Client: My target is ferritin from unclassified Elusimicrobiota: MLDKKLEKALGEQVVKEFYSAYLYLAMAGWFEEQVLPGLAKWMRTQAQEEGCHALMFFNYLCEKGVQPVLGAIDAPPAKFKSVTEVFRQVVEHERAVTASIHKIADLAVELRDHATKQALEWFIAEQVEEEASAEAMLRQAQRLEGDKALFLLDKEAGTRVFTLPAPLTGKI

My starting minibinder has 65 residues: SLQKMIKRSAKNIKKHIKNGKFSDKDKAELYSLIKQFQAVPESDQERAWWLIVDIFFVLIKGAND

Structure prediction before any mutation:
């Protein structure tokens, strides 16, 4: 039986993960408008991964016998000042997601919910990689903003490919 | 495998729809999307993810309208 505080926090996390997908799709749309199709693809791939994260939390709740409460989702920003600003917002957003996941993990420990703590360990490790990836892109954007070499970043970003997360191909 | 994920997820989504308060229009749309999702071949991970996105948009909209 899942504690009601964890039910609520995990349900909110489903929507937060899906908001991440929504945000990254908006950023991808903006990159298309800037004629940066490689960066657009990079961001669409990120949105794909966030959609999978939402599904992972959703499946966990359902399999714990919980009906997830899926609250409303905000509209993401539609305009950005620069490539650097986009990635600054990505870093800030990923840090907020990490904090949210860490709060749920702390609550699971407090409540001695070993199954929920175990389920969250994958996400804790994933967020280390998400933050590192976002920070690397931010540093590249900062170096290349306004430079013709931005085309090289765009082409490199376009080589990104989507793969399903390992927990979705098996048990979470 | 993709097929294992699809089977697991489709089962959970169908249960959620049954237990929720969705309009007949939203249920019809969701079941159509789930049918497409269940038909995705192992080789087409991208199609599966787009269907997940579409399903979540309808689930969230339907839950809040």
């Amino acid at each position: 039986m899942l504690d009601k505080k964890l039910e609520k926090a995990l349900g909110e996390q489903v929507v937060k993960e899906f908001y991440s997908a929504y945000l990254y799709l908006a950023m991808a749309g903006w990159f298309e408008e800037q004629v940066l199709p490689g960066l657009a693809k990079w961001m669409r791939t990120q949105a794909q991964e966030e959609g999978c994260h939402a599904l992972m939390f959703f499946n966990y709740l359902c399999e714990k016998g919980v009906q997830p409460v899926l609250g409303a989702i905000d509209a993401p920003p539609a305009k950005f000042k620069s490539v650097t600003e986009v990635f600054r917002q990505v870093v800030e957003h990923e840090r907020a997601v990490t904090a949210s996941i860490h709060k749920i993990a702390d609550l699971a420990v407090e409540l001695r919910d070993h199954a929920t703590k175990q389920a969250l360990e994958w996400f804790i490790a994933e967020q280390v990689e998400e933050e590192a990836s976002a920070e690397a892109m931010l540093r590249q954007a900062q170096r290349l903003e306004g430079d013709k070499a931005l085309f090289l970043l765009d082409k490199e970003a376009g080589t990104r490919v989507f793969t399903l997360p390992a927990p979705l191909t098996g048990k979470i | 495998s993709l097929q294992k994920m699809i089977k697991r997820s489709a089962k959970n989504i169908k249960k959620h729809i049954k237990n929720g308060k969705f309009s007949d229009k939203d249920k019809a749309e969701l079941y159509s999307l789930i049918k497409q999702f269940q038909a995705v071949p192992e080789s087409d991970q991208e199609r599966a993810w787009w269907l997940i996105v579409d399903i979540f948009f309808v689930l969230i909209k339907g839950a809040n309208d």

How does it sit?

Consultant: The structures are model-generated and the outcomes come from scoring them, so neither is measured. Binder helix 1 lies along ferritin's L55, F58, N59 and E63, mixing polar and nonpolar contacts. Helix 3 covers a hydrophobic patch around ferritin's F18, L55 and L70. This is our working design until another scores above it.

Client: What does F57W do in helix 3?

Consultant: It is predicted to be harmless, without a gain, so F57 stays. Either aromatic ring rests against ferritin's F18 and Y22.

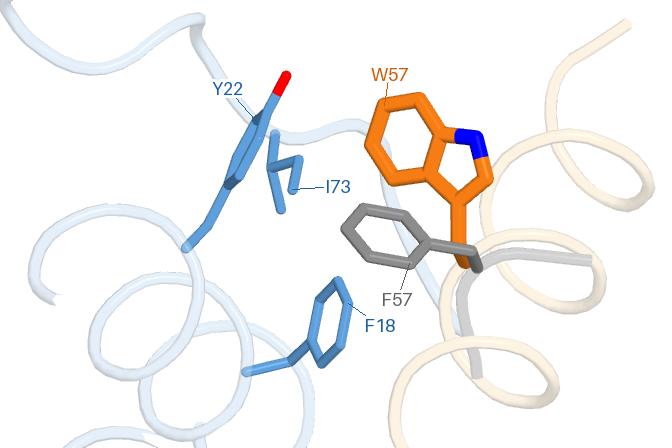
F57W beside target F18 and Y22, with the old side chain gray, the new one orange and target residues blue. Here and below, any dashes link polar atoms that lie close in one sampled model; the text follows the consensus of the predictions, so the two can differ.

Client: And R8H with E46K?

Consultant: That design scores far below the working design and has no reliable placement. Binder R8 forms a salt bridge with ferritin's E63, which a shorter, mostly neutral histidine would struggle to keep. The charge reversal near ferritin's Q48 may also contribute.

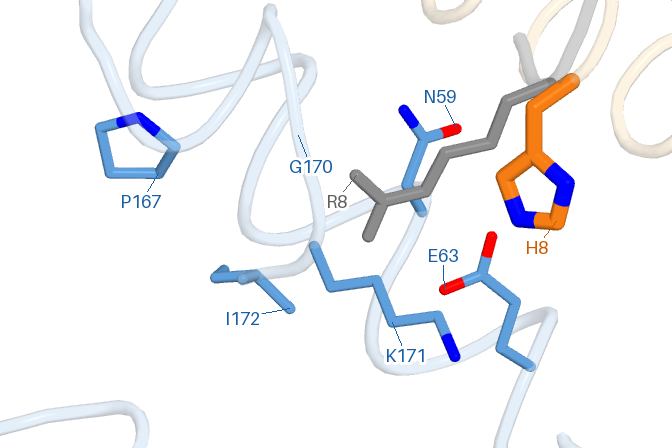
R8H laid onto the earlier pose, near target N59 and E63.

Client: What about I13R?

Consultant: It is far less likely to bind, by the model, which cannot dock it confidently. Binder I13 meets ferritin's F58, a nonpolar setting that probably disfavors a long, charged side chain.

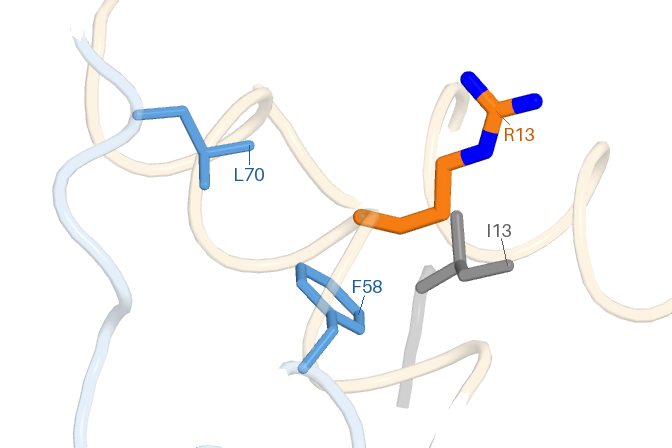
I13R laid onto the earlier pose, near target F58 and L70.

Client: How does E46Y fare?

Consultant: It is predicted to be harmful. Glutamate only grazes ferritin's Q48, whereas tyrosine lies against Q48 and F162. However, binder H16 and N64 lose backbone hydrogen bonds elsewhere, so the added packing may unsettle the overall fit.

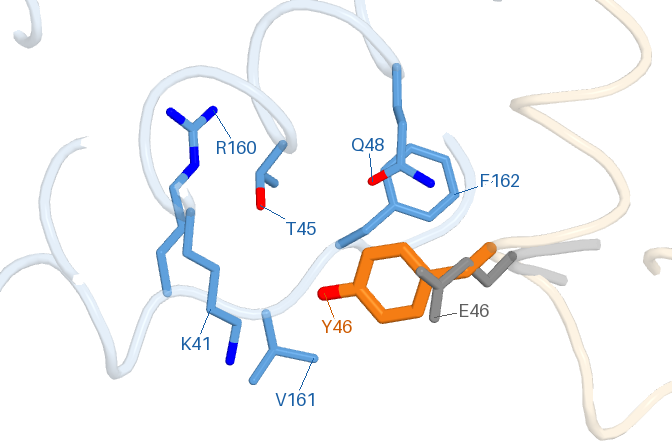
E46Y beside target Q48 and F162.

Client: Suppose we combine L59E and I60Y?

Consultant: That scores far below the working design, with no dependable pose. The original pair covers ferritin's F18, F58 and L70. Burying a charge, crowding in a ring, or both could be responsible.

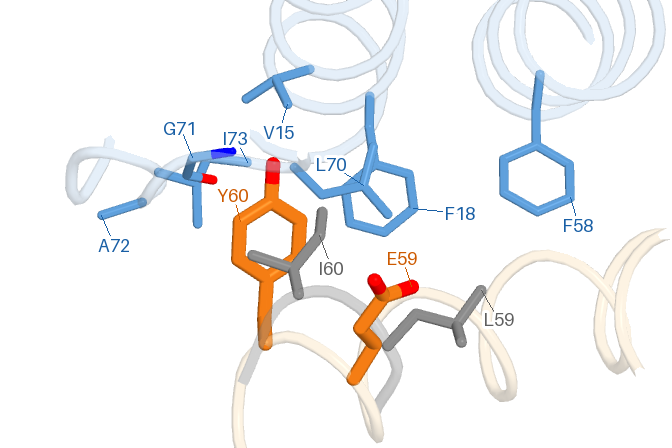
L59E and I60Y laid onto the earlier pose, near target F18, F58 and L70.

Client: What happens with F56A?

Consultant: It is predicted to be very harmful. Binder F56 nestles among ferritin's V14, F18, A54, L55 and F58. Alanine presumably leaves that hydrophobic hollow empty, and the model finds no convincing arrangement.

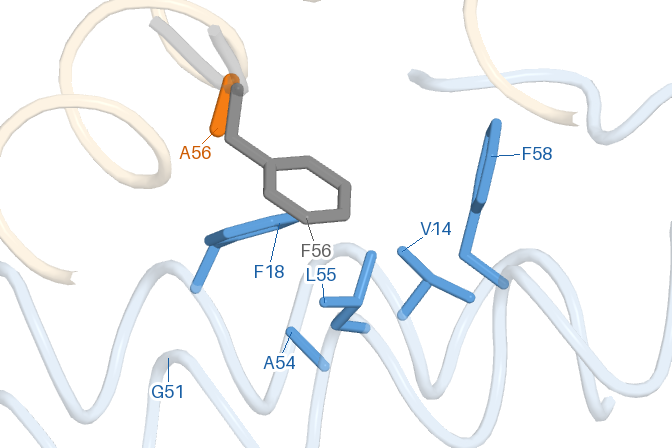
F56A among target V14, F18, A54, L55 and F58.

Client: And K7E, in helix 1?

Consultant: It scores above the working design and is carried forward. Neither side chain holds a steady contact with ferritin, so the contacts do not explain the gain. Altered charge balance is one possibility.

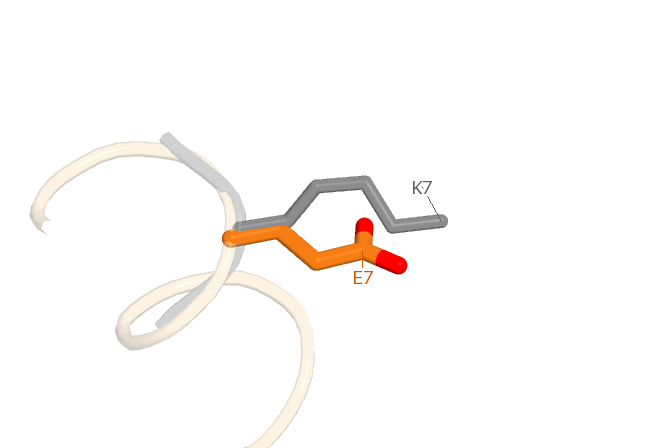
K7E, with no target residue close enough to draw.

Client: What about M5Q with L59F?

Consultant: The pair is predicted to be very harmful, leaving the placement uncertain. Binder M5 touches ferritin's L168, and binder L59 touches its F58 and L70. Added polarity at the first site or bulk at the second could disrupt that packing.

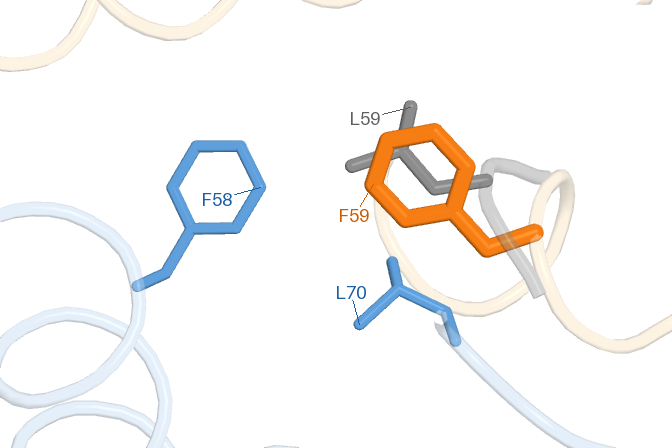
L59F laid onto the earlier pose, near target F58 and L70.

Client: How does H16F do?

Consultant: It is predicted to be helpful and joins K7E in the working design. Phenylalanine keeps histidine's contacts with ferritin's F58, Q67 and P68, retains the backbone hydrogen bond to Q67, and also reaches L70. The side-chain hydrogen bond to Q67 goes, suggesting that nonpolar coverage is worth more here.

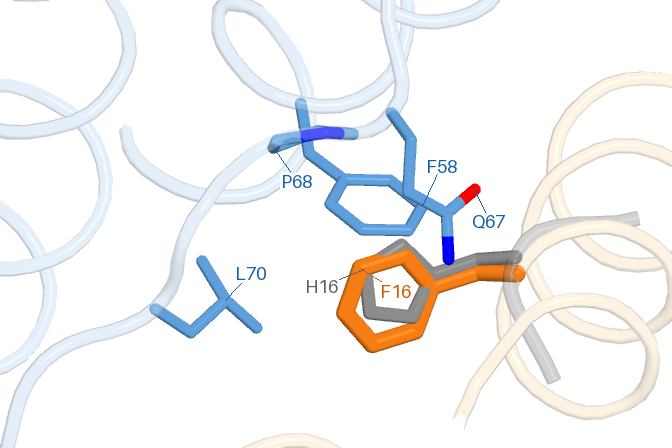
H16F beside target F58, Q67, P68 and L70.

Client: And I60Q?

Consultant: It scores far below the working design. Glutamine hydrogen-bonds to the backbone of ferritin's G71 but gives up isoleucine's packing against F18, L70 and I73, apparently a poor trade.

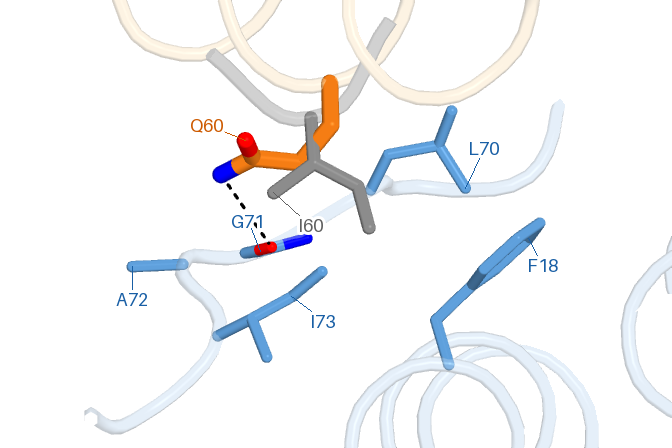
I60Q near target F18, L70, G71 and I73.

Client: What do S1I and S9A do together?

Consultant: They make binding far less likely, by the model, and no trustworthy pose emerges. Binder S1 has no stable contact in the working design, while S9 touches ferritin's L55 and hydrogen-bonds to its N59. Losing that hydroxyl is a plausible cause, though neither substitution is isolated.

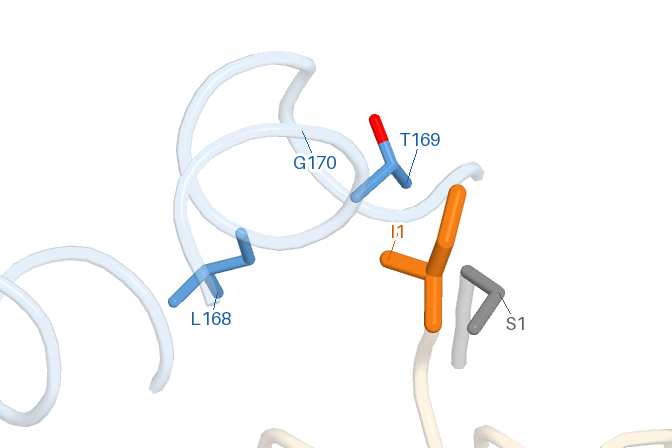
S1I near target L168, T169 and G170.

Client: What about K15P?

Consultant: It is predicted to be very harmful. The lysine only brushes ferritin's Q67, and proline makes no lasting contact. Proline lacks the backbone NH that a helix uses and probably distorts helix 1; neighboring binder F16 loses its backbone bond to ferritin's Q67.

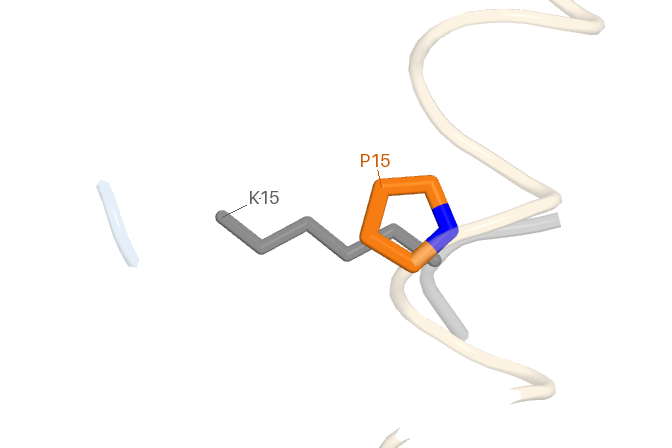
K15P, with no target residue near enough to show.

Client: And I60A?

Consultant: It scores far below the working design. Alanine only skims ferritin's L70, G71 and I73 and no longer reaches F18. Together with the glutamine result, this suggests the position needs nonpolar bulk.

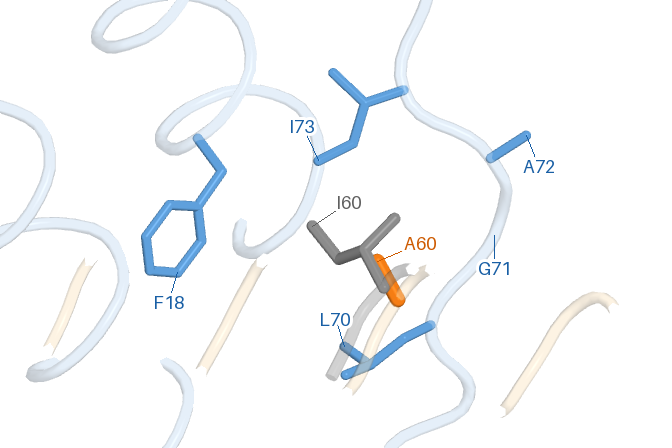
I60A near target F18, L70 and I73.

Client: How about K4E with W49A?

Consultant: This design is far more likely to bind, by the model, and becomes the working design. Binder position 4 has no steady contact before or after. At 49, alanine keeps ferritin's Q48 and F162 but releases C52, L55 and L164. Meanwhile binder M5 reaches ferritin's L164, and binder Q45 gains contact with F162 and a hydrogen bond to the L164 backbone. Removing the bulky ring may let those neighbors settle in, but the credit belongs to the pair.

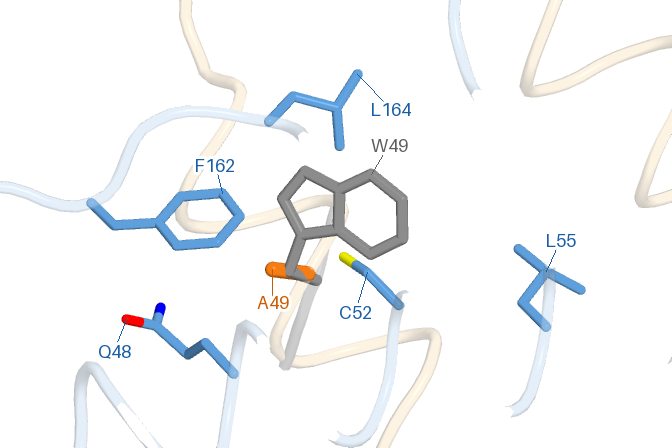
W49A among target Q48, C52, L55, F162 and L164.

Client: What of N12H with I13F?

Consultant: They are predicted to be harmless but no better, so neither is kept. Histidine retains asparagine's hydrogen bond to ferritin's E63 and loses the one to N59, while phenylalanine touches ferritin's L55 as well as F58. Both may be tolerated, or their effects may cancel.

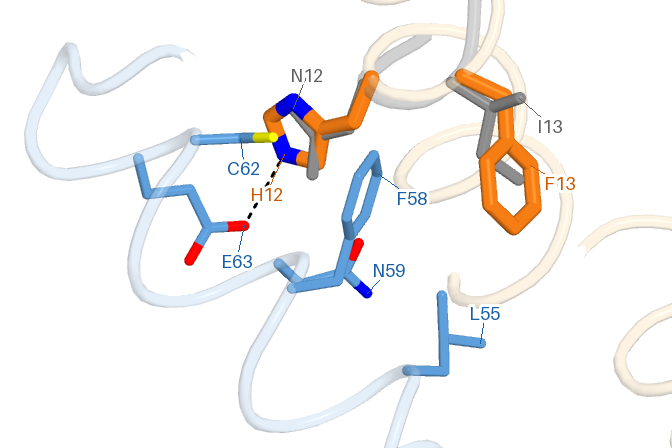
N12H and I13F beside target L55, F58, N59 and E63.

Client: And F16L with N64F?

Consultant: That scores below the working design. Leucine keeps ferritin's F58 and Q67 but loses P68 and L70. Phenylalanine at 64 still touches ferritin's G71 and A72, but cannot replace asparagine's hydrogen bonds to that loop's backbone. Either loss could matter.

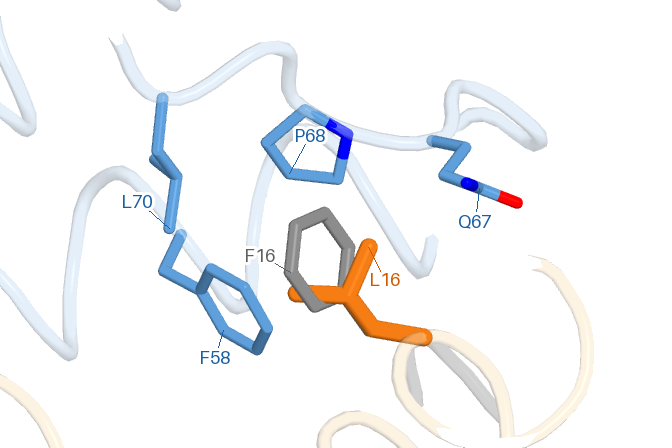
F16L beside target F58, Q67, P68 and L70.

Client: How do M5T and S9I fare?

Consultant: Together they are predicted to be harmful. The shorter threonine keeps ferritin's L168 but misses L164. Isoleucine keeps ferritin's L55 but lacks serine's hydroxyl for bonding to N59. Their shares of the loss cannot be separated.

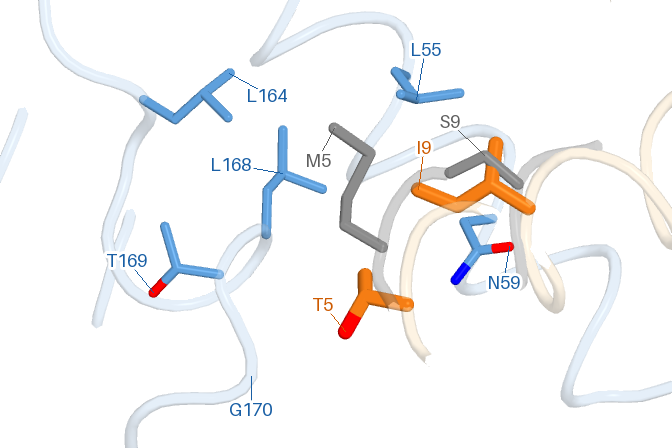
M5T and S9I near target L55, N59, L164 and L168.

Client: What about N19M?

Consultant: It scores about level with the working design and is not adopted. Either side chain just grazes ferritin's Q67, so little seems to depend on it.

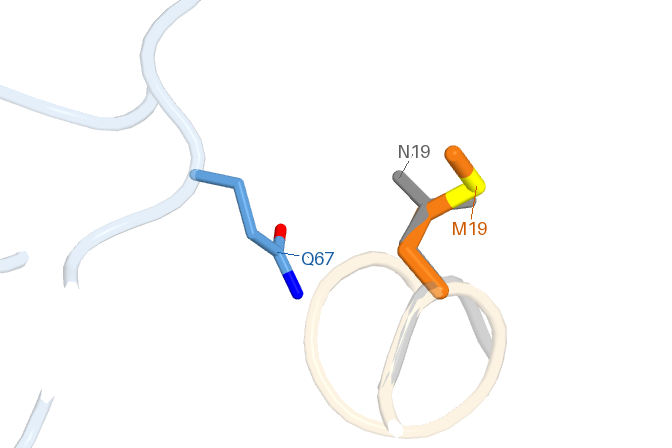
N19M near target Q67.

Client: And F57W on the present working design?

Consultant: Again it is predicted to be harmless, with no gain, and F57 stays. Tryptophan keeps ferritin's F18 and Y22, though it misses L25, which phenylalanine now reaches.

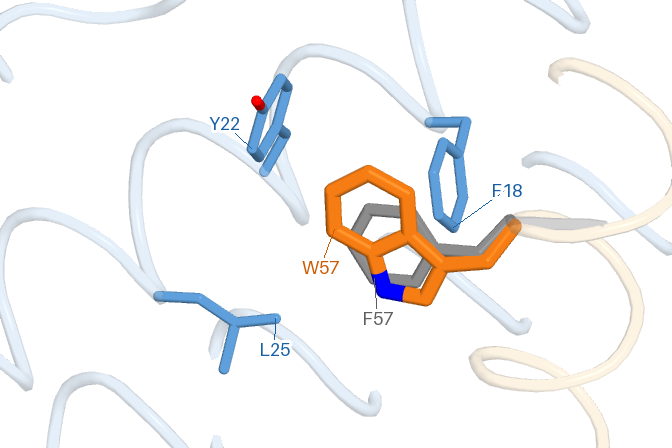
F57W beside target F18, Y22 and L25.

Client: Which design comes out best?

Consultant: The one carrying K4E, K7E, H16F and W49A. It scores far above the start and has a confidently predicted interface: SLQEMIERSAKNIKKFIKNGKFSDKDKAELYSLIKQFQAVPESDQERAAWLIVDIFFVLIKGAND

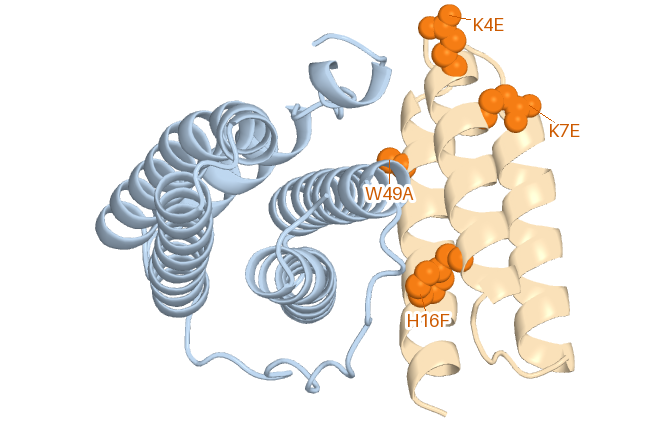
The final complex, with ferritin pale blue, the binder pale orange and side chains that differ from the start as orange spheres.

Client: So what does this target want from a binder?

Consultant: The predictions favor hydrophobic coverage of ferritin's F18, L55, F58 and L70. On the binder, that means a large ring at 56, isoleucine at 60, phenylalanine at 16 and a nonpolar residue at 13, with either phenylalanine or tryptophan at 57.

Around that core, they favor keeping binder R8, S9 and N64 as polar partners for ferritin's E63, N59 and loop backbone, and binder M5 against its L164 and L168, although this evidence comes from paired substitutions. They also favor glutamate at binder position 7, and alanine at 49 together with glutamate at 4.

They disfavor putting charged or polar side chains into the hydrophobic patch, shrinking binder positions 56 or 60, and placing proline within helix 1.